# A minibinder for a Microvirga solute-binding protein

The starting design is a 63-residue minibinder that meets its target with three strands and a long C-terminal loop. The target is a solute-binding protein family 3/N-terminal domain-containing protein from Microvirga, possibly one domain of it.

Target sequence: MAIAAGLLLGLGAGPCLSQAQAPAPQPVIRVAVEGAYPPFNFIEANDELQGFEVDLLKSLCEVMGVRCELVQQEWDGLVRGLLDREYDAIMSSVEITERRRKRIAFSDPYYRIPAIFIGSKETAPGEVSPAALAGKTIGTTDRSDHETYLREFYRDSQIEVYAKADEANLDLLVGRLDAVFGDKRLLSRFLESREGNCCHVLGDTPKDPAYRHQSYGVGLRKEDEALREQFNRAIAAVQANGTYDRIRAKYFSFDIK

Starting binder: MLVYFRYRDDSGQTVWDPHEVDSEAEARRRLRSFRREYGDDVVAFPASNRDGDDLLDSDLDDF

On the binder's strands, Y4, W16 and F45 cover a patch formed by target P38, P39 and F42, while binder R6 and D17 form salt bridges with target E44 and R189, respectively. The long loop runs past target E34, Y37 and W75 toward R99 and R100.

All structures here, and every gain, loss or tie, are computed estimates rather than measurements.

## The tail and the second strand

Trial 1. Binder L60, near the end of the chain, has no stable contact with the target. Does L60F weaken the interaction?

Prediction: No, the interaction is essentially unaffected, and L60 stays. F60 lies against target V79, R99, R100 and R103, and its backbone hydrogen-bonds to R103. Binder D53 gains a salt bridge to target R100, but binder D17 and E20 lose contacts, which may offset the gains.

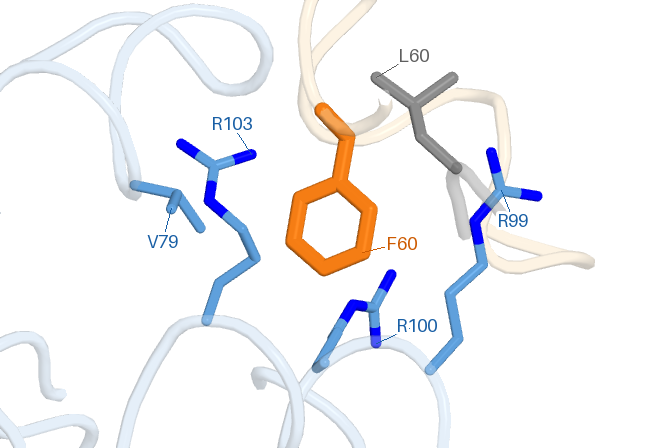
L60F near target V79, R99, R100 and R103, with the old binder laid onto the new pose, the old side chain in gray, the new in orange and target residues in blue. Throughout, dashed lines are the polar contacts of just the one model drawn; the text counts only contacts that most of the models share.

Trial 2. Binder D17, on the second strand, rests against target R189 and pairs with its charge. What happens to affinity when D17E is introduced?

Prediction: Modelled affinity holds steady, so D17 remains. E17 keeps the packing and the salt bridge, although binder Y7 loses its hydrogen bond to R189. Either length of acidic side chain seems able to reach this flexible arginine.

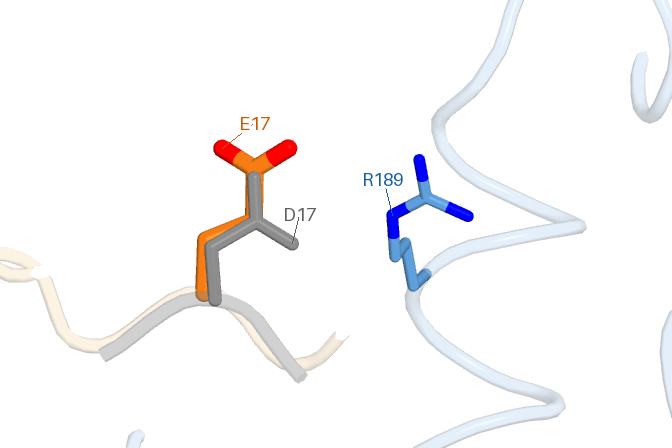
D17E beside target R189.

## The long loop and the strand leading into it

Trial 3. Binder R50, in the loop, forms a salt bridge with target E34, lies against Y37 and W75, and hydrogen-bonds to the backbone of S92 and S93. How does R50I fare compared with the best design so far?

Prediction: It fares far worse and is dropped. The variant cannot be placed reliably on the target, so its contacts are unknown. Isoleucine is short, branched and uncharged, and probably loses the polar interactions that arginine makes at its tip.

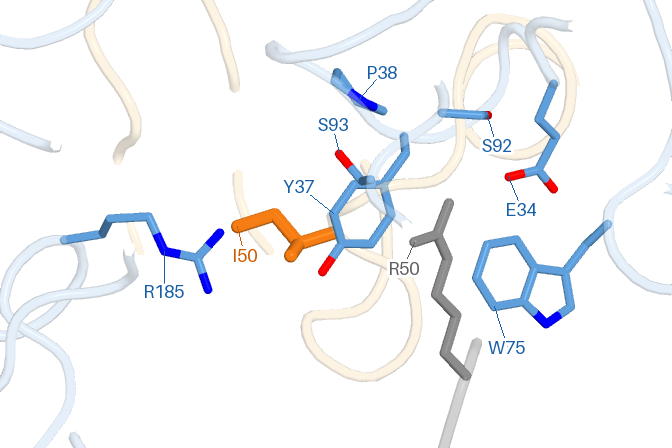
R50I laid onto the earlier design's pose, among target E34, Y37, W75, S92 and S93.

Trial 4. R50F puts an aromatic ring in place of the same arginine, next to target Y37 and W75. Will the target be bound less tightly?

Prediction: Yes, binding is expected to be far weaker, and R50 stays. No dependable arrangement of the complex emerges. A ring could in principle stack with aromatic neighbours, but it offers nothing to the charge of target E34 or the nearby backbone oxygens.

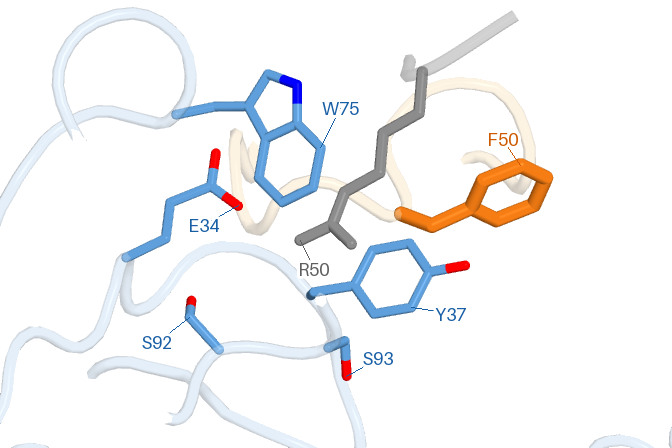
R50F on the earlier design's pose, with target E34, Y37, W75, S92 and S93.

Trial 5. Binder P46, on the third strand, only grazes target A36 and P38. Would ordering P46M give a better binder?

Prediction: No, an equivalent one, so P46 is kept. Methionine brushes the same residues just as lightly. Elsewhere, binder P18 gains contact with target R185, while binder Y7, D17 and E20 give up contacts. Position 46 appears to contribute little directly.

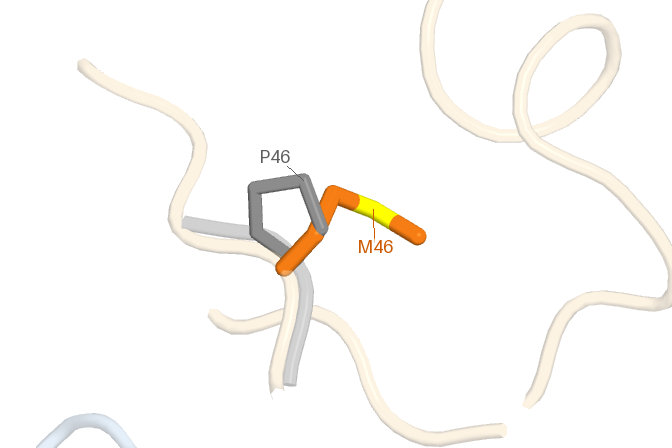
P46M, with no target residue close enough to be drawn.

Trial 6. R50W brings the largest aromatic side chain to the spot where binder R50 meets target E34, Y37 and W75. Does the binder attach better than before?

Prediction: No, it is predicted to attach far less well, and the replacement is discarded. Its position on the target is uncertain. Isoleucine, phenylalanine and tryptophan all fare badly despite their different sizes, which suggests that the site needs arginine's charge, reach and hydrogen bonding.

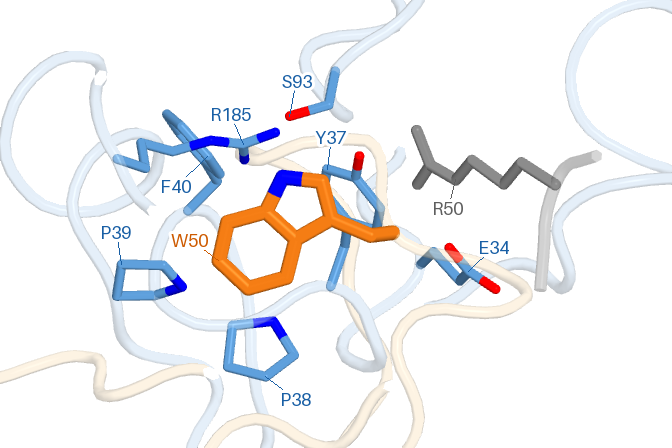
R50W overlaid on the earlier design's pose, near target E34, Y37, P38, S93 and R185.

Trial 7. Farther along the loop, binder D54 forms a salt bridge with target R100. Does D54V weaken the interaction?

Prediction: Yes, the computed interaction is weaker, and D54 stays. There is no trustworthy pose to inspect. Valine cannot pair with R100, and its branched side chain may also suit the local bend less well.

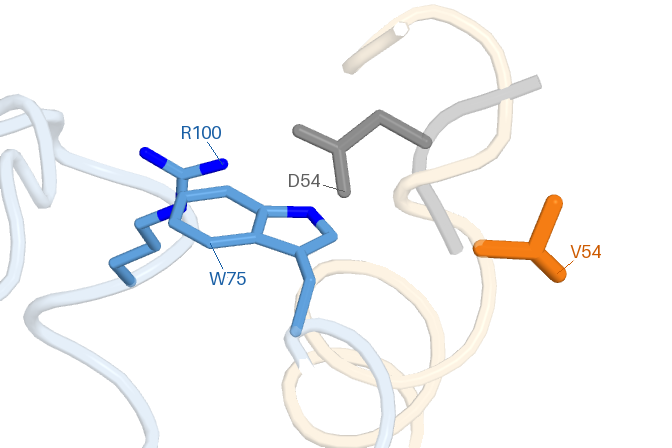
D54V placed on the earlier design's pose, beside target W75 and R100.

Trial 8. Binder S58, also in the loop, makes only glancing contact with target R99. What happens to affinity with S58N?

Prediction: Expected affinity is about the same, so S58 remains. N58 skims target R80 and R103 instead. Binder A47 gains packing with target Y37, and binder D17 loses its packing with target R189. Neither small polar residue seems to engage the target enough to matter.

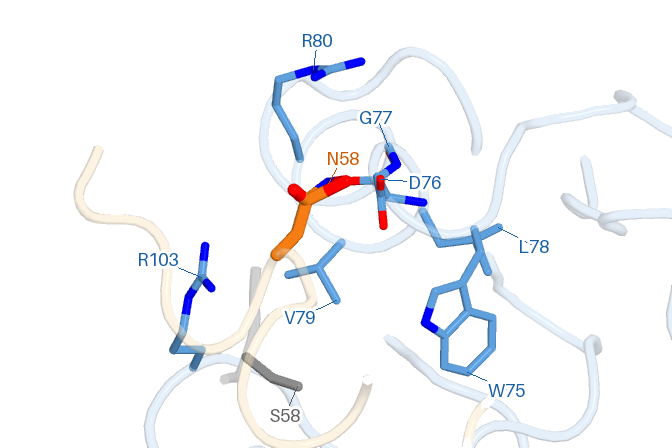
S58N with the old binder laid onto the new pose, near target W75, V79, R80 and R103.

Trial 9. Binder L56 sits in the loop against target W75, V79 and R100. How does L56Y compare with the best design so far?

Prediction: It fares far worse and is not kept. Without a reliable model of the complex, the cause is uncertain. This site is largely nonpolar, so one possibility is that tyrosine's hydroxyl finds neither room nor a hydrogen-bond partner.

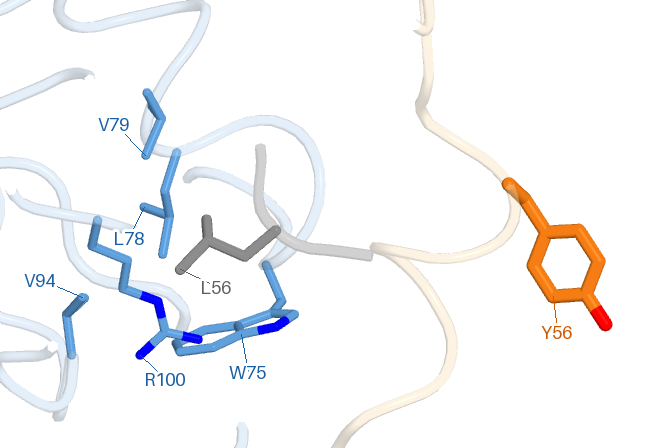
L56Y laid onto the earlier design's pose, among target W75, L78, V79, V94 and R100.

Trial 10. The neighbouring binder residue, L55, makes no lasting contact with the target. Will the target be bound less tightly after L55P?

Prediction: No, the modelled binding is tighter, and L55P is carried forward. P55 nestles against target W75 and D76. Binder H19 and L60 now touch target R189 and R99, respectively, while binder Y7 loses its hydrogen bond to R189. Proline restricts the backbone, so it may steady the loop as well as add packing.

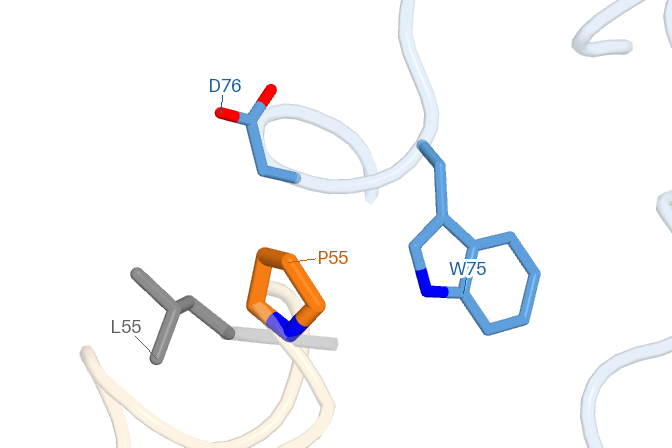
L55P beside target W75 and D76.

## Polar contacts on the loop and second strand

Trial 11. Binder S48, early in the loop, hydrogen-bonds to target E34 and to the backbone of A36, against which it also rests. Would adding S48D give a better binder?

Prediction: No, an equivalent one, and S48 stays. D48 touches both residues and keeps the backbone-to-backbone hydrogen bond with A36, but loses serine's other hydrogen bonds and brings a like charge near E34. At target R189, binder Y7 regains its bond and H19 loses contact. The surviving backbone bond may explain the tolerance.

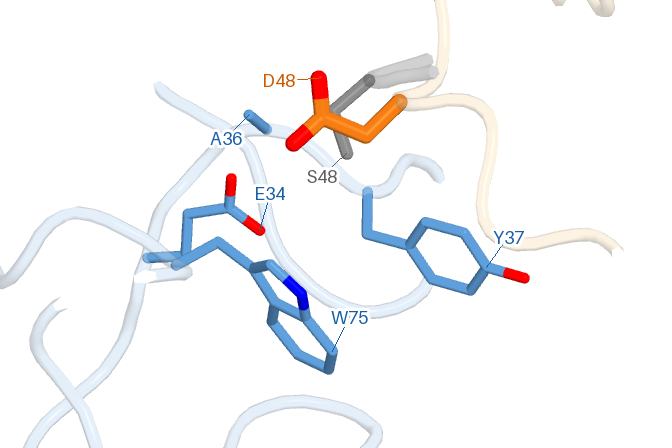
S48D with target E34, A36, Y37 and W75.

Trial 12. In the best design so far, binder loop residue D57 leans on target R99, hydrogen-bonds to it through the backbone, and forms a salt bridge with R100. Does the binder attach better after D57Y?

Prediction: No, it is expected to attach far less well, so D57 is retained. The variant has no convincing placement. A bulky neutral ring probably sacrifices the charge pairing with this arginine-rich helix and may disturb the loop.

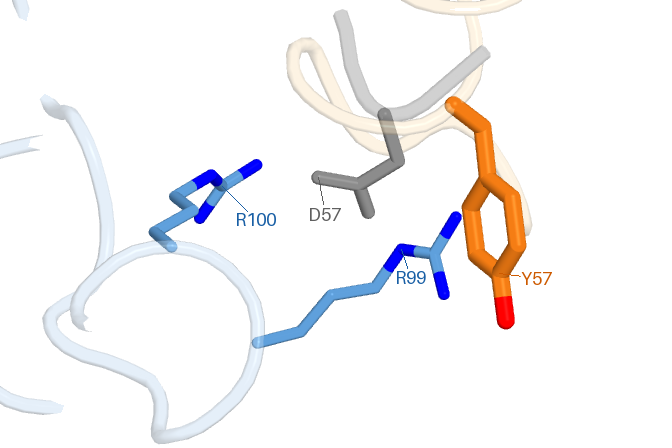
D57Y near target R99 and R100.

Trial 13. Binder E20, on the second strand, contacts target K164, A165 and L186 and hydrogen-bonds to the backbone of A165 and D166, close to D166's negative charge. Does E20I weaken the interaction?

Prediction: No, the computed interaction hardly changes, and E20 stays. I20 has no consistent target contact, and binder D22 loses its salt bridge to target K164. Binder Y4 loses contact with target P39, while binder W16 trades target Y251 for P38. Relief of charge repulsion might balance the losses, but the contacts alone do not explain the tie.

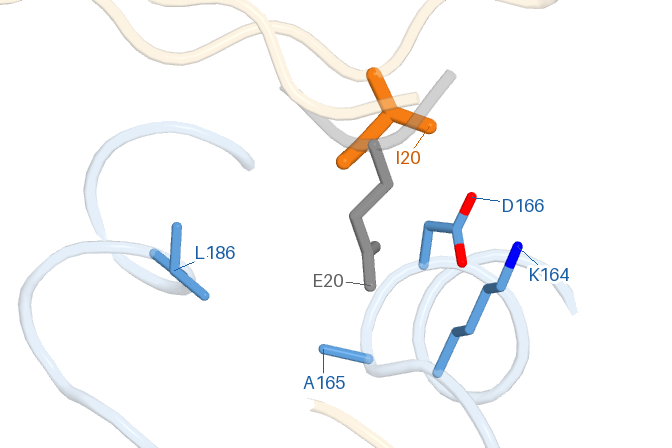
E20I with target K164, A165, D166 and L186.

## The loop beside target W75 and P38

Trial 14. Binder L56 still lies against target W75, V79 and R100, now with P55 beside it. What happens to affinity when L56F is introduced?

Prediction: Modelled affinity rises, and L56F joins L55P. F56 keeps leucine's partners and also reaches target L78, I90, V94 and I104. Binder P55 gains a backbone hydrogen bond to target R103, while binder L60 leaves target R99.

The ring appears to fill a hydrophobic pocket more fully. Tyrosine differs only by a hydroxyl, which points to that group as the trouble in L56Y. That trial lacks P55, however, so the comparison is imperfect.

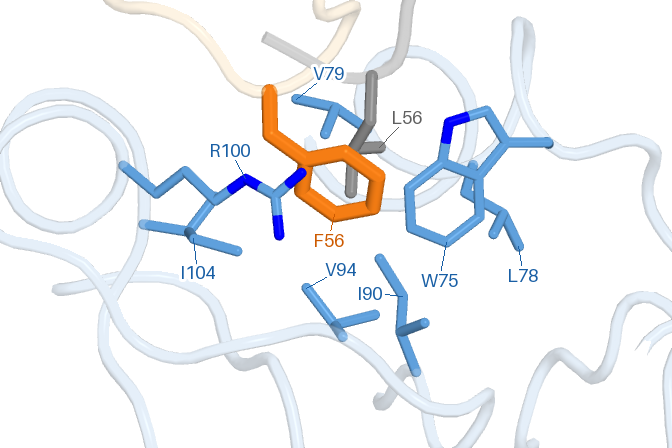
L56F with the old binder laid onto the new pose, among target W75, L78, V79, I90, V94, R100 and I104.

Trial 15. Binder A47, just after the third strand, touches target P38. How does A47Q fare compared with the best design so far?

Prediction: It fares better and is kept. Q47 lies against target Y37 and P38 and hydrogen-bonds to the backbone of P38. Binder L2 also gains contact with target L186. Glutamine probably helps by reaching an exposed backbone group that alanine's methyl cannot bond to.

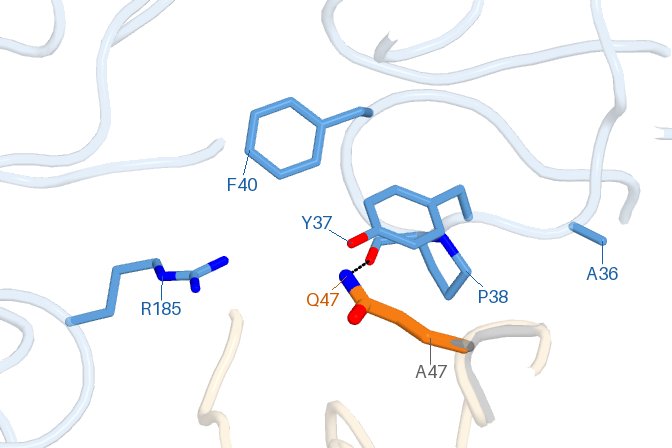
A47Q near target A36, Y37, P38, F40 and R185.

## The whole interface

The best design overall carries A47Q/L55P/L56F. It is predicted to bind far better than the starting design, and its interface is modelled with confidence.

Final binder: MLVYFRYRDDSGQTVWDPHEVDSEAEARRRLRSFRREYGDDVVAFPQSNRDGDDPFDSDLDDF

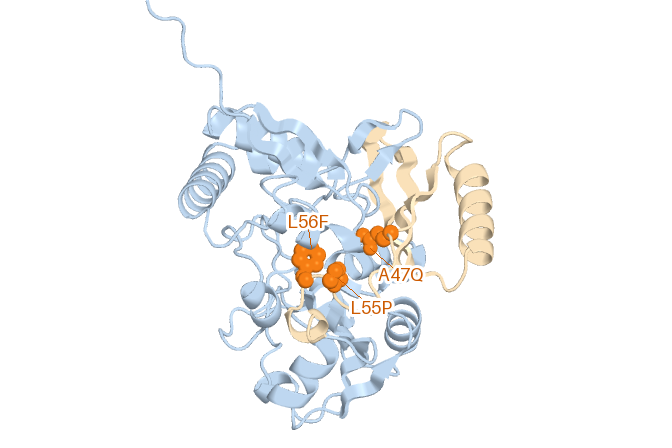
The final complex, with the target in pale blue, the binder in pale orange and the side chains of A47Q/L55P/L56F as orange spheres.

The predictions favor a binder anchored through its long loop. They favor arginine at 50, pairing with target E34 and the backbone of S92 and S93, and phenylalanine at 56, filling the nonpolar pocket beside target W75. Aspartates at binder positions 54 and 57 complement target R100 and R99. Proline at 55 and glutamine at 47 each improve the fit. The binder's aromatic Y4, W16 and F45 cover the patch around target P38, though no trial tests them.

The replacements tried at binder positions 17, 20, 46, 48, 58 and 60 make little predicted difference, even when they add contacts. The predictions argue against trading the charges at 50, 54 or 57 for hydrophobic or aromatic side chains, and against placing tyrosine's hydroxyl in the pocket that position 56 fills.